# Mutating a minibinder against flagellar protein FliT

The target is flagellar protein FliT from Paraburkholderia.

Target sequence: MDQNQLLERVVGLTQMIEEAAAISDWPRVARLMERRTPLLESLTLPTSPAALQALRRVQASIEGLRSRAITSRAELETEYSTAVRGVQAANAYTRVGML

Starting binder sequence: SRAVRRALARAGSPEAEGLVQLMYIAFIQVTGDPDDEEGFERMVRFAEAARRRGKSLREIFAAFRRWLRAQ

The predicted pose of the binder on its target:
Amino acid sequence: MDQNQLLERVVGLTQMIEEAAAISDWPRVARLMERRTPLLESLTLPTSPAALQALRRVQASIEGLRSRAITSRAELETEYSTAVRGVQAANAYTRVGML
Amino acid sequence: SRAVRRALARAGSPEAEGLVQLMYIAFIQVTGDPDDEEGFERMVRFAEAARRRGKSLREIFAAFRRWLRAQ
């Protein structure tokens, strides 16, 4: 998949994440974030203004989602933290004490 | 995020800005803590030190992705 196609998919998933968060569907947010992660990992440094704009869009979404998560702590924390903790726990287990 | 804004102000090129953006996104994915401004700033300082040693942005990004996969 070329970089433009990757970026288009990343932006599409980001919009779907925002839509799911807007209706408090946090399990869907978690699943969509998991789908977006490998696409983000396949990105290279941007070579165009459009690519940079796409990254700015994603960065802004992450900050907005974080802000919403803080204010909705009781409803949100289990679902969002479980998805994030799953990634962190797997990473910590794999690191074998590095850092 | 203040750390992100400071890093972007120092970037100086679209490629360097892209690196900062990608590092921030990946940092949040690994740590799960978008409020860890000091942690992100340490990563930025590491990248800037590598630049001073003559590493390209591409090399820095590759090293960062290896670090990410090791977490």
């Amino acid at each position: 998949m070329d970089q433009n196609q990757l970026l288009e998919r990343v932006v599409g998933l980001t919009q779907m994440i925002e839509e799911a968060a807007a209706i408090s569907d946090w399990p869907r947010v978690a699943r969509l974030m998991e789908r977006r992660t490998p696409l983000l990992e396949s990105l290279t440094l941007p070579t165009s203004p459009a690519a940079l704009q796409a990254l700015r869009r994603v960065q802004a979404s992450i900050e907005g989602l974080r802000s919403r998560a803080i204010t909705s702590r009781a409803e949100l924390e289990t679902e969002y933290s479980t998805a994030v903790r799953g990634v962190q726990a797997a990473n910590a287990y794999t690191r074998v004490g590095m850092l | 995020s203040r750390a992100v804004r400071r890093a972007l102000a120092r970037a100086g090129s679209p490629e360097a800005e892209g690196l900062v953006q990608l590092m921030y996104i990946a940092f949040i994915q690994v740590t799960g803590d978008p409020d860890d401004e000091e942690g992100f700033e340490r990563m930025v300082r590491f990248a800037e030190a590598a630049r001073r040693r003559g590493k390209s942005l591409r090399e820095i990004f590759a090293a960062f992705r290896r670090w990410l996969r090791a977490q």

All structures and binding outcomes here are computed predictions, so experiments might show something different.

## Round 1: Ile25→Leu

What happens when Ile25, in the binder's second helix, becomes its isomer leucine?

Prediction: A loss against the starting design, which remains the incumbent, or best design so far. Isoleucine rests against the target's Leu40, Val58 and Ile62, while the leucine variant cannot be placed reliably. The two side chains are equal in size, so this hydrophobic patch may be sensitive to shape.

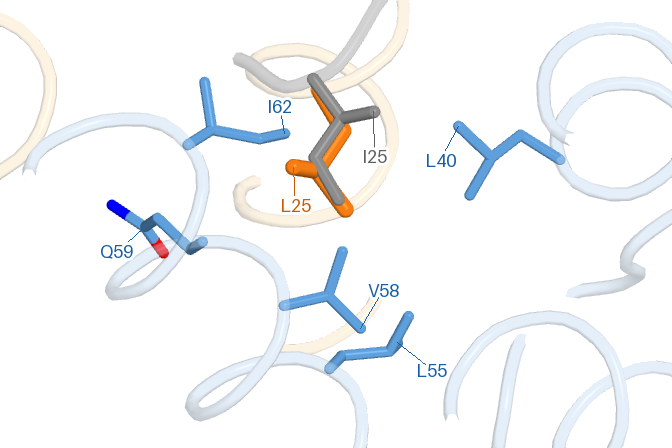
Ile25→Leu, with the old side chain gray, the new one orange, and target residues including Leu40, Val58 and Ile62 blue. These views use one predicted model apiece and draw its polar contacts as dashes; some don't hold up in repeat predictions, and the text doesn't count them.

## Round 2: Pro34→Asp

How does the binder fare with aspartate in place of the loop residue Pro34?

Prediction: This is a predicted gain, and the variant becomes the incumbent. Proline lies against target Arg66, which aspartate only grazes, so the local contacts do not explain the result. Elsewhere, binder Leu22, Gln29 and Val30 pick up target Thr44, Leu40 and Gln88 respectively. Binder Tyr24 loses its hydrogen bond to target Glu63, and binder Phe61 leaves target Leu45.

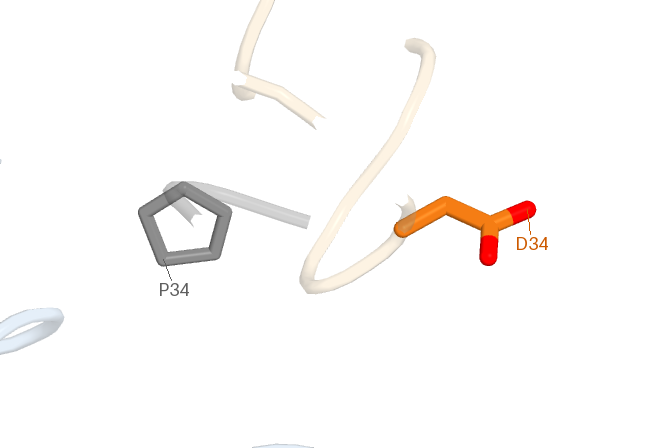
Pro34→Asp, with the old binder overlaid on the new pose and no target residue near enough to draw.

## Round 3: Tyr24→Glu

What if binder Tyr24 trades its ring for the acid group of glutamate?

Prediction: A loss follows. Tyrosine lies across the target's Gln59, Ile62 and Glu63. Glutamate keeps contact with Gln59 and hydrogen-bonds to it, but leaves Ile62 and brings a negative charge near Glu63. Repulsion and reduced packing probably outweigh the new bond.

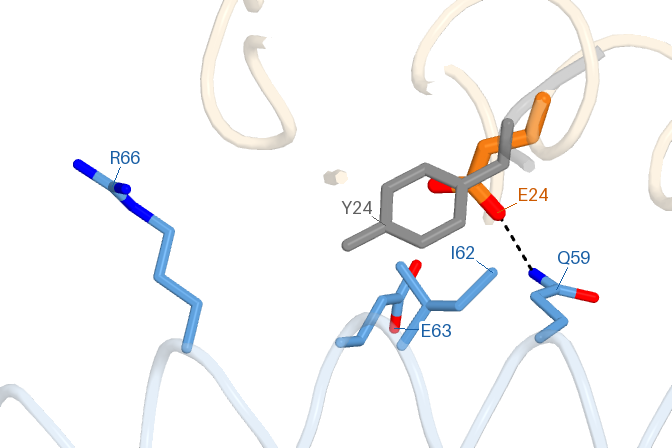
Tyr24→Glu beside target Gln59, Ile62, Glu63 and Arg66.

## Round 4: Ile25→Tyr

How does tyrosine compare with isoleucine at binder position 25?

Prediction: It brings a large predicted loss. No dependable complex emerges to replace the one in which isoleucine meets target Leu40, Val58 and Ile62. A bulky ring with a polar tip plausibly fits this aliphatic patch even less well than leucine.

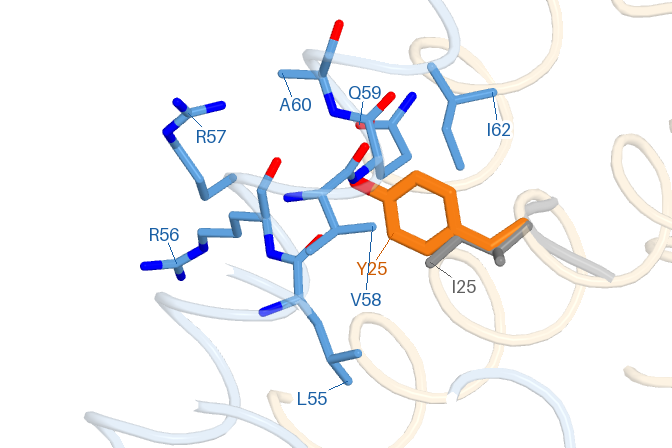
Ile25→Tyr overlaid on the earlier pose, near target Leu55, Val58, Gln59 and Ile62.

## Round 5: Ser1→His

What comes of changing the binder's first residue from serine to histidine?

Prediction: The result is a large loss. Ser1 hydrogen-bonds to target Glu63 through the backbone, and the variant's position on the target is uncertain. A backbone bond need not depend on serine, so this contact hardly explains the size of the effect.

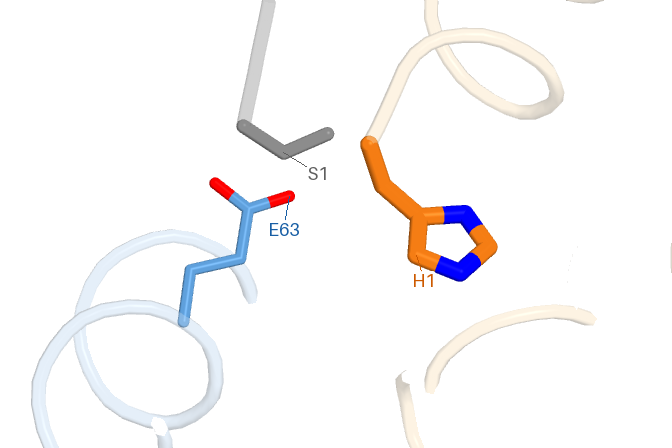
Ser1→His next to target Glu63.

## Round 6: Glu17→Val

What does valine do in place of Glu17 in the binder's second helix?

Prediction: It gives a predicted loss. Glutamate leans on target Leu52 and forms a salt bridge with target Arg56. Valine, short and uncharged, only brushes Leu52, and binder Gln21 also loses its packing against target Arg56 and Gln59. Contacts gained elsewhere apparently cannot make up for these losses.

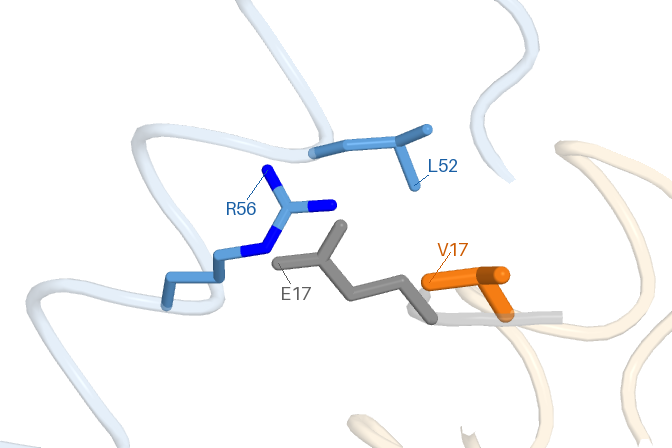
Glu17→Val with target Leu52 and Arg56.

## Round 7: Gln29→Met

Suppose binder Gln29 becomes methionine: how does the design respond?

Prediction: With a large predicted loss. In the incumbent, glutamine hydrogen-bonds to target Thr37, touches target Leu40 and makes a backbone hydrogen bond with target Gln88. The variant has no trustworthy modelled arrangement. Methionine offers similar length without the amide, which suggests that the polar end matters.

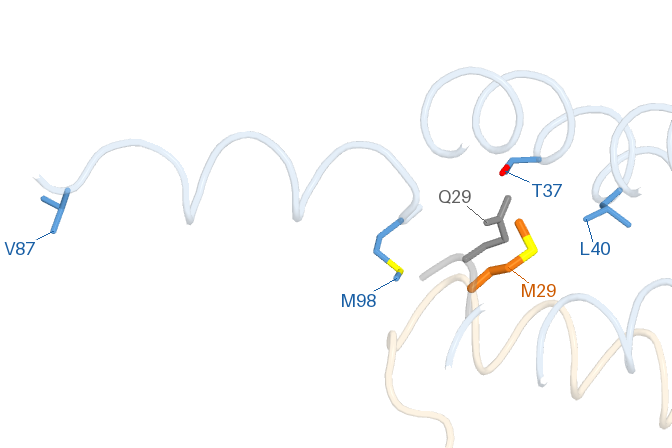
Gln29→Met among target Thr37, Leu40, Val87 and Met98.

## Round 8: Pro14→Lys

What is the effect of lysine at Pro14, early in the binder's second helix?

Prediction: A large loss is predicted. Proline makes only glancing contact with target Leu52, and the lysine variant cannot be positioned with confidence, so the contacts give little explanation. Proline may help define the start of the helix, or lysine may be unwelcome near the target's positive Arg56.

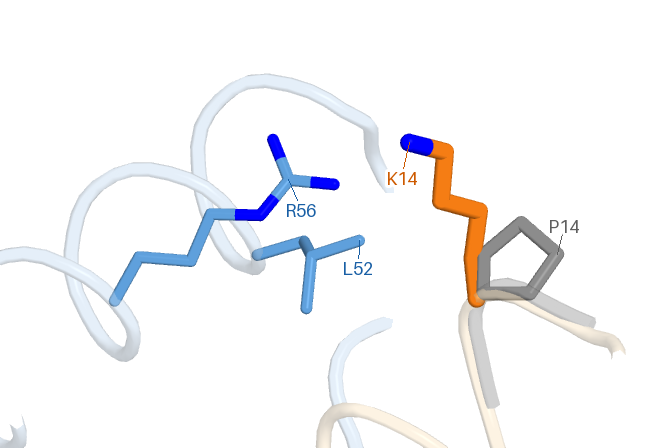
Pro14→Lys overlaid on the earlier pose, with target Leu52 and Arg56.

## Round 9: Gln21→Trp

How does the design do with tryptophan replacing binder Gln21?

Prediction: It suffers a large predicted loss. Glutamine nestles against the target's Leu55, Arg56 and Gln59, whereas tryptophan yields no convincing placement. Its rigid double ring may be too big for the space between the binder and target helices.

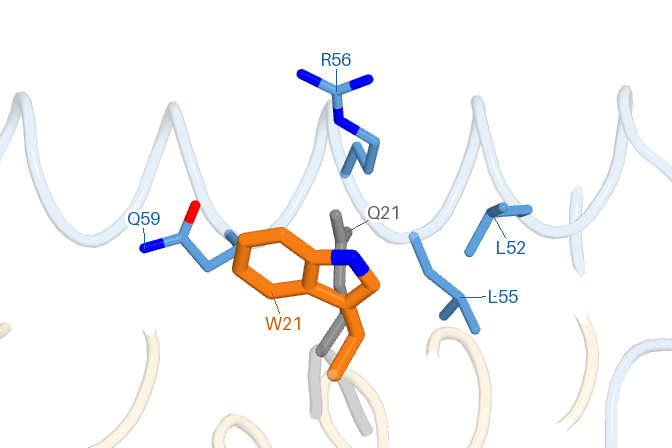
Gln21→Trp facing target Leu52, Leu55, Arg56 and Gln59.

## Round 10: Glu17→Met

What happens when binder Glu17 becomes the long, flexible methionine?

Prediction: The predicted loss is large. Glutamate's contacts with target Leu52 and Arg56 give way to an uncertain complex. Methionine has more reach than valine, yet neither can form the salt bridge, pointing to negative charge as the useful feature here.

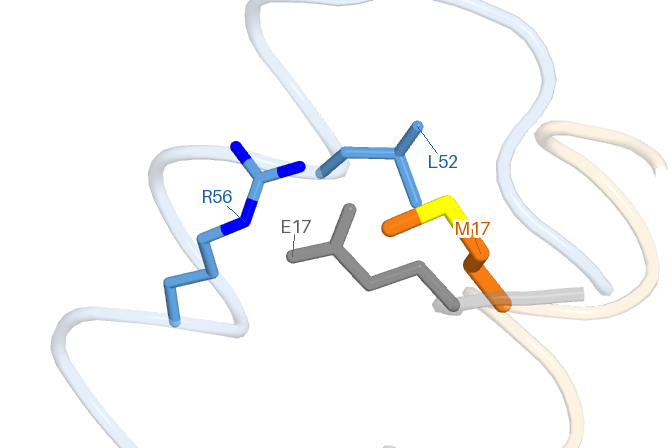
Glu17→Met near target Leu52 and Arg56.

## Round 11: Asp34→Trp

What if the binder's loop carries tryptophan instead of Asp34?

Prediction: This comes out as a loss. Where aspartate scarcely reaches target Arg66, tryptophan covers target Leu65, Arg66 and Ala69 and adds a backbone hydrogen bond with Arg66. However, binder Leu22 parts from target Leu43, Thr44 and Leu45. The extra contact at one end of the interface seems to cost more valuable packing at the other.

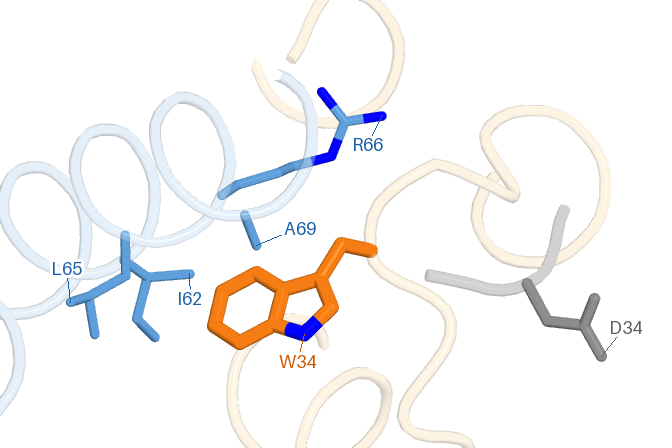
Asp34→Trp with target Ile62, Leu65, Arg66 and Ala69, the old binder overlaid on the new pose.

## Round 12: Arg65→Val

How does valine serve in place of Arg65, in the binder's fourth helix?

Prediction: The mutation produces a large loss. Arginine hydrogen-bonds to the backbone of target Leu40, Glu41 and Leu43, where a helix runs into a loop, and also lies along Glu41. No reliable binding mode appears for valine, probably because its short side chain cannot donate those bonds.

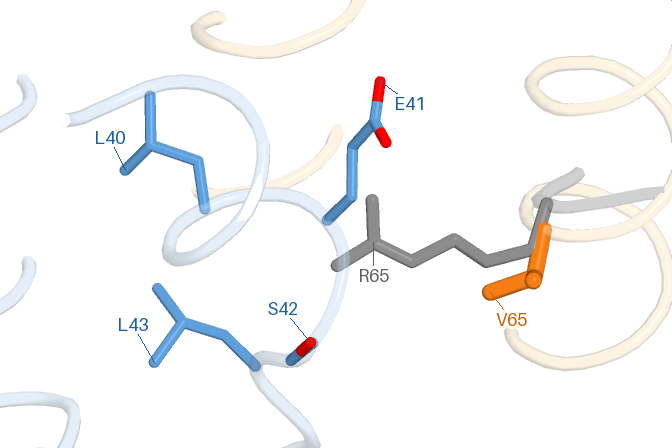
Arg65→Val overlaid on the earlier pose, beside target Leu40, Glu41, Ser42 and Leu43.

## Round 13: Phe61→Leu

What follows from exchanging Phe61, also in the binder's fourth helix, for leucine?

Prediction: A gain, so Leu61 joins Asp34 in the incumbent. Phenylalanine only skims target Leu43, while leucine settles against target Leu45. The smaller aliphatic side chain may suit this loop better. Binder Asp34 also forms a salt bridge with target Arg66, although binder Leu22 and Tyr24 lose contact with target Thr44 and Ile62 respectively.

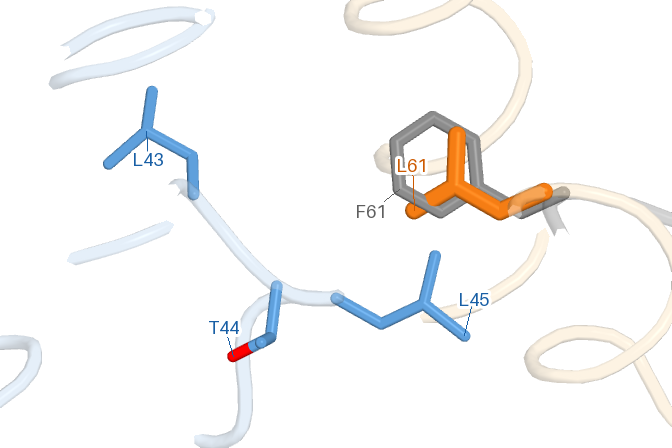
Phe61→Leu alongside target Leu43, Thr44 and Leu45.

## Round 14: Gln21→Leu

How does leucine compare with glutamine at binder position 21?

Prediction: Leucine delivers a predicted gain and is carried forward. It meets the same target residues, Leu55, Arg56 and Gln59, and binder Tyr24 regains its hydrogen bond to target Glu63. A medium-sized hydrophobic side chain likely suits Leu55 and the carbon stems of its neighbours, without tryptophan's bulk.

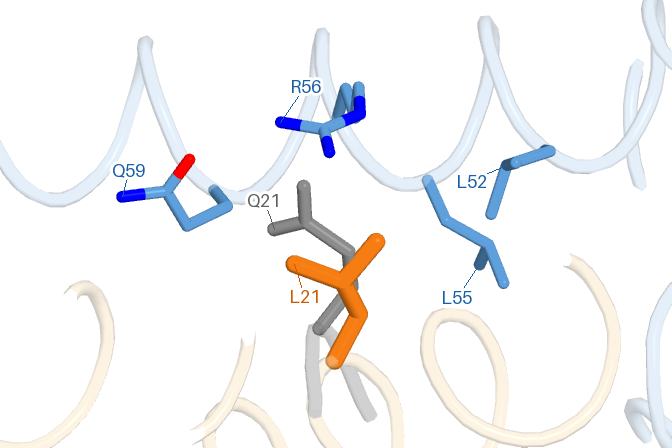
Gln21→Leu facing target Leu52, Leu55, Arg56 and Gln59.

## Round 15: Val4→Phe + Thr31→Tyr + Asp34→Pro + Phe64→Val

What do these four binder mutations do together?

Prediction: They add up to a gain, and all four enter the incumbent. In the binder's first helix, Phe4 rests on target Gln59, which valine hardly reaches. Pro34 replaces the salt bridge to target Arg66 with packing. Binder positions 31 and 64 have no consistent target contact before or after.

Binder Gln29 now hydrogen-bonds to the backbone of target Thr37 and touches target Leu40, while binder Ser1 loses its bond to target Glu63. No single mutation can take the credit, and the result does not show that proline beats aspartate.

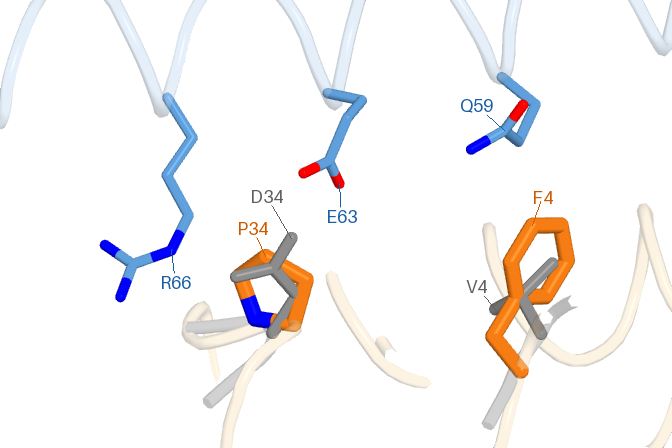
Asp34→Pro + Val4→Phe with target Gln59, Glu63 and Arg66.

## Round 16: Ser1→Pro + Gly32→Asp + Ala50→Leu + Arg58→Glu

How does the binder respond to this set of loop and helix mutations?

Prediction: Together they give a loss. Unlike glycine, binder Asp32 engages the target, hydrogen-bonding to its Gln88 and, through the backbone, its Arg66. Binder Glu58 presses against target Leu45 and bonds to its backbone, where arginine makes only faint contact. Binder positions 1 and 50 have no lasting target contact in either design. The added contacts do not explain the loss, and no one mutation can be blamed.

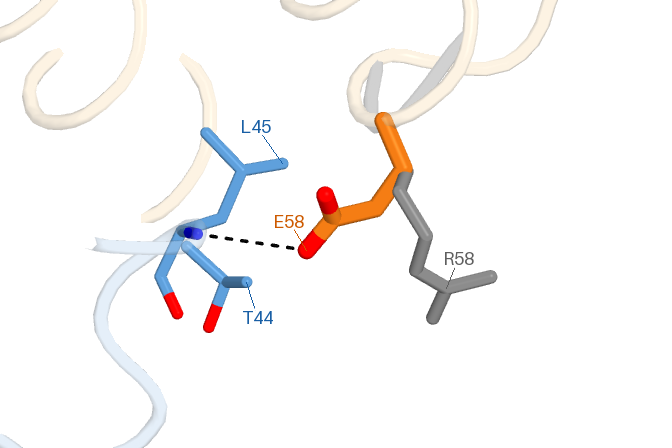
Arg58→Glu near target Thr44 and Leu45, the old binder overlaid on the new pose.

## Round 17: Ile25→Val

What happens when binder Ile25 is shortened to valine?

Prediction: The outcome is a loss. In the incumbent, isoleucine contacts target Leu40 and Val58, while valine contacts target Leu40 and Ile62. With leucine and tyrosine also falling short, the site appears to prefer isoleucine's particular combination of length and branching.

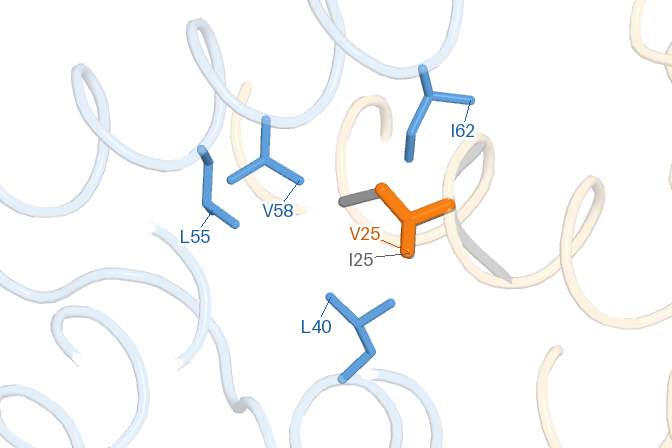
Ile25→Val among target Leu40, Leu55, Val58 and Ile62.

## Round 18: Leu19→Val

How does valine do in place of Leu19 in the binder's second helix?

Prediction: A loss, which leaves the incumbent in place. Both side chains touch target Leu45, but in the variant binder Leu22 no longer does. Valine's shorter reach or weaker preference for helices may disturb the packing around that target residue.

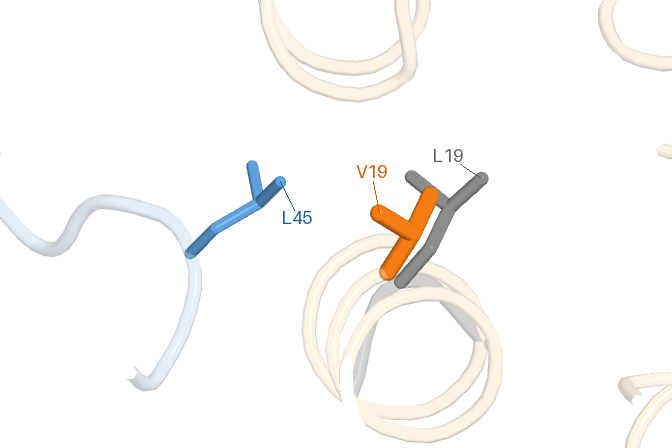
Leu19→Val beside target Leu45.

## The best design overall

The design from round 15 ranks highest, with a large predicted gain over the start. It carries Val4→Phe + Gln21→Leu + Thr31→Tyr + Phe61→Leu + Phe64→Val, and position 34 is proline again.

Final binder sequence: SRAFRRALARAGSPEAEGLVLLMYIAFIQVYGDPDDEEGFERMVRFAEAARRRGKSLREILAAVRRWLRAQ

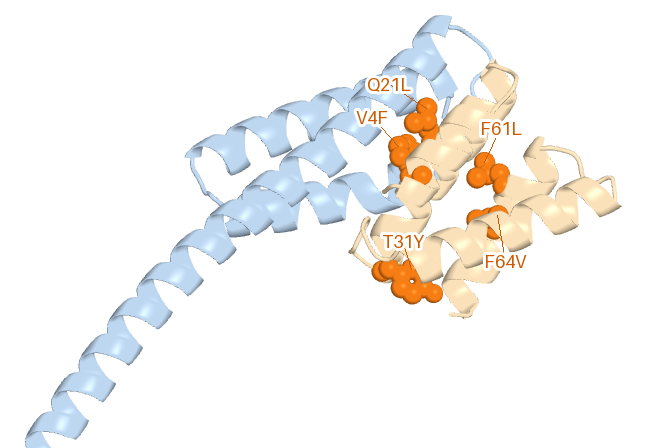
The whole final complex, with the target pale blue, the binder pale orange and side chains that differ from the start as orange spheres.

## What does FliT want from a binder?

The predictions favor a closely fitted aliphatic face on the binder's second helix: Leu21 against target Leu55, Ile25 against target Leu40 and Val58, and Ile28, never varied here, against target Ile62. The binder's Leu19, Leu22 and Leu61 cover the target loop from Leu43 to Leu45. Leucine gives a predicted gain on its own at both 21 and 61.

Around that face, they favor keeping specific polar partners: acidic Glu17 for target Arg56, aromatic Tyr24 for target Gln59 and Glu63, the amide of Gln29 for target Thr37, and the long donor Arg65 for the target backbone at Leu40, Glu41 and Leu43. The binder's Pro34 and Asp35 meet target Arg66, and aspartate also serves at 34.

They disfavor bulky aromatics at binder positions 21, 25 and 34, even modest reshaping of binder Leu19 or Ile25, an acid at 24 beside target Glu63, and hydrophobic replacements at 17, 29 and 65. Histidine at 1 and lysine at 14 also fare poorly, for less clear reasons. Extra contacts alone do not ensure a predicted gain, particularly when binder Leu22 loses its hold on the target loop.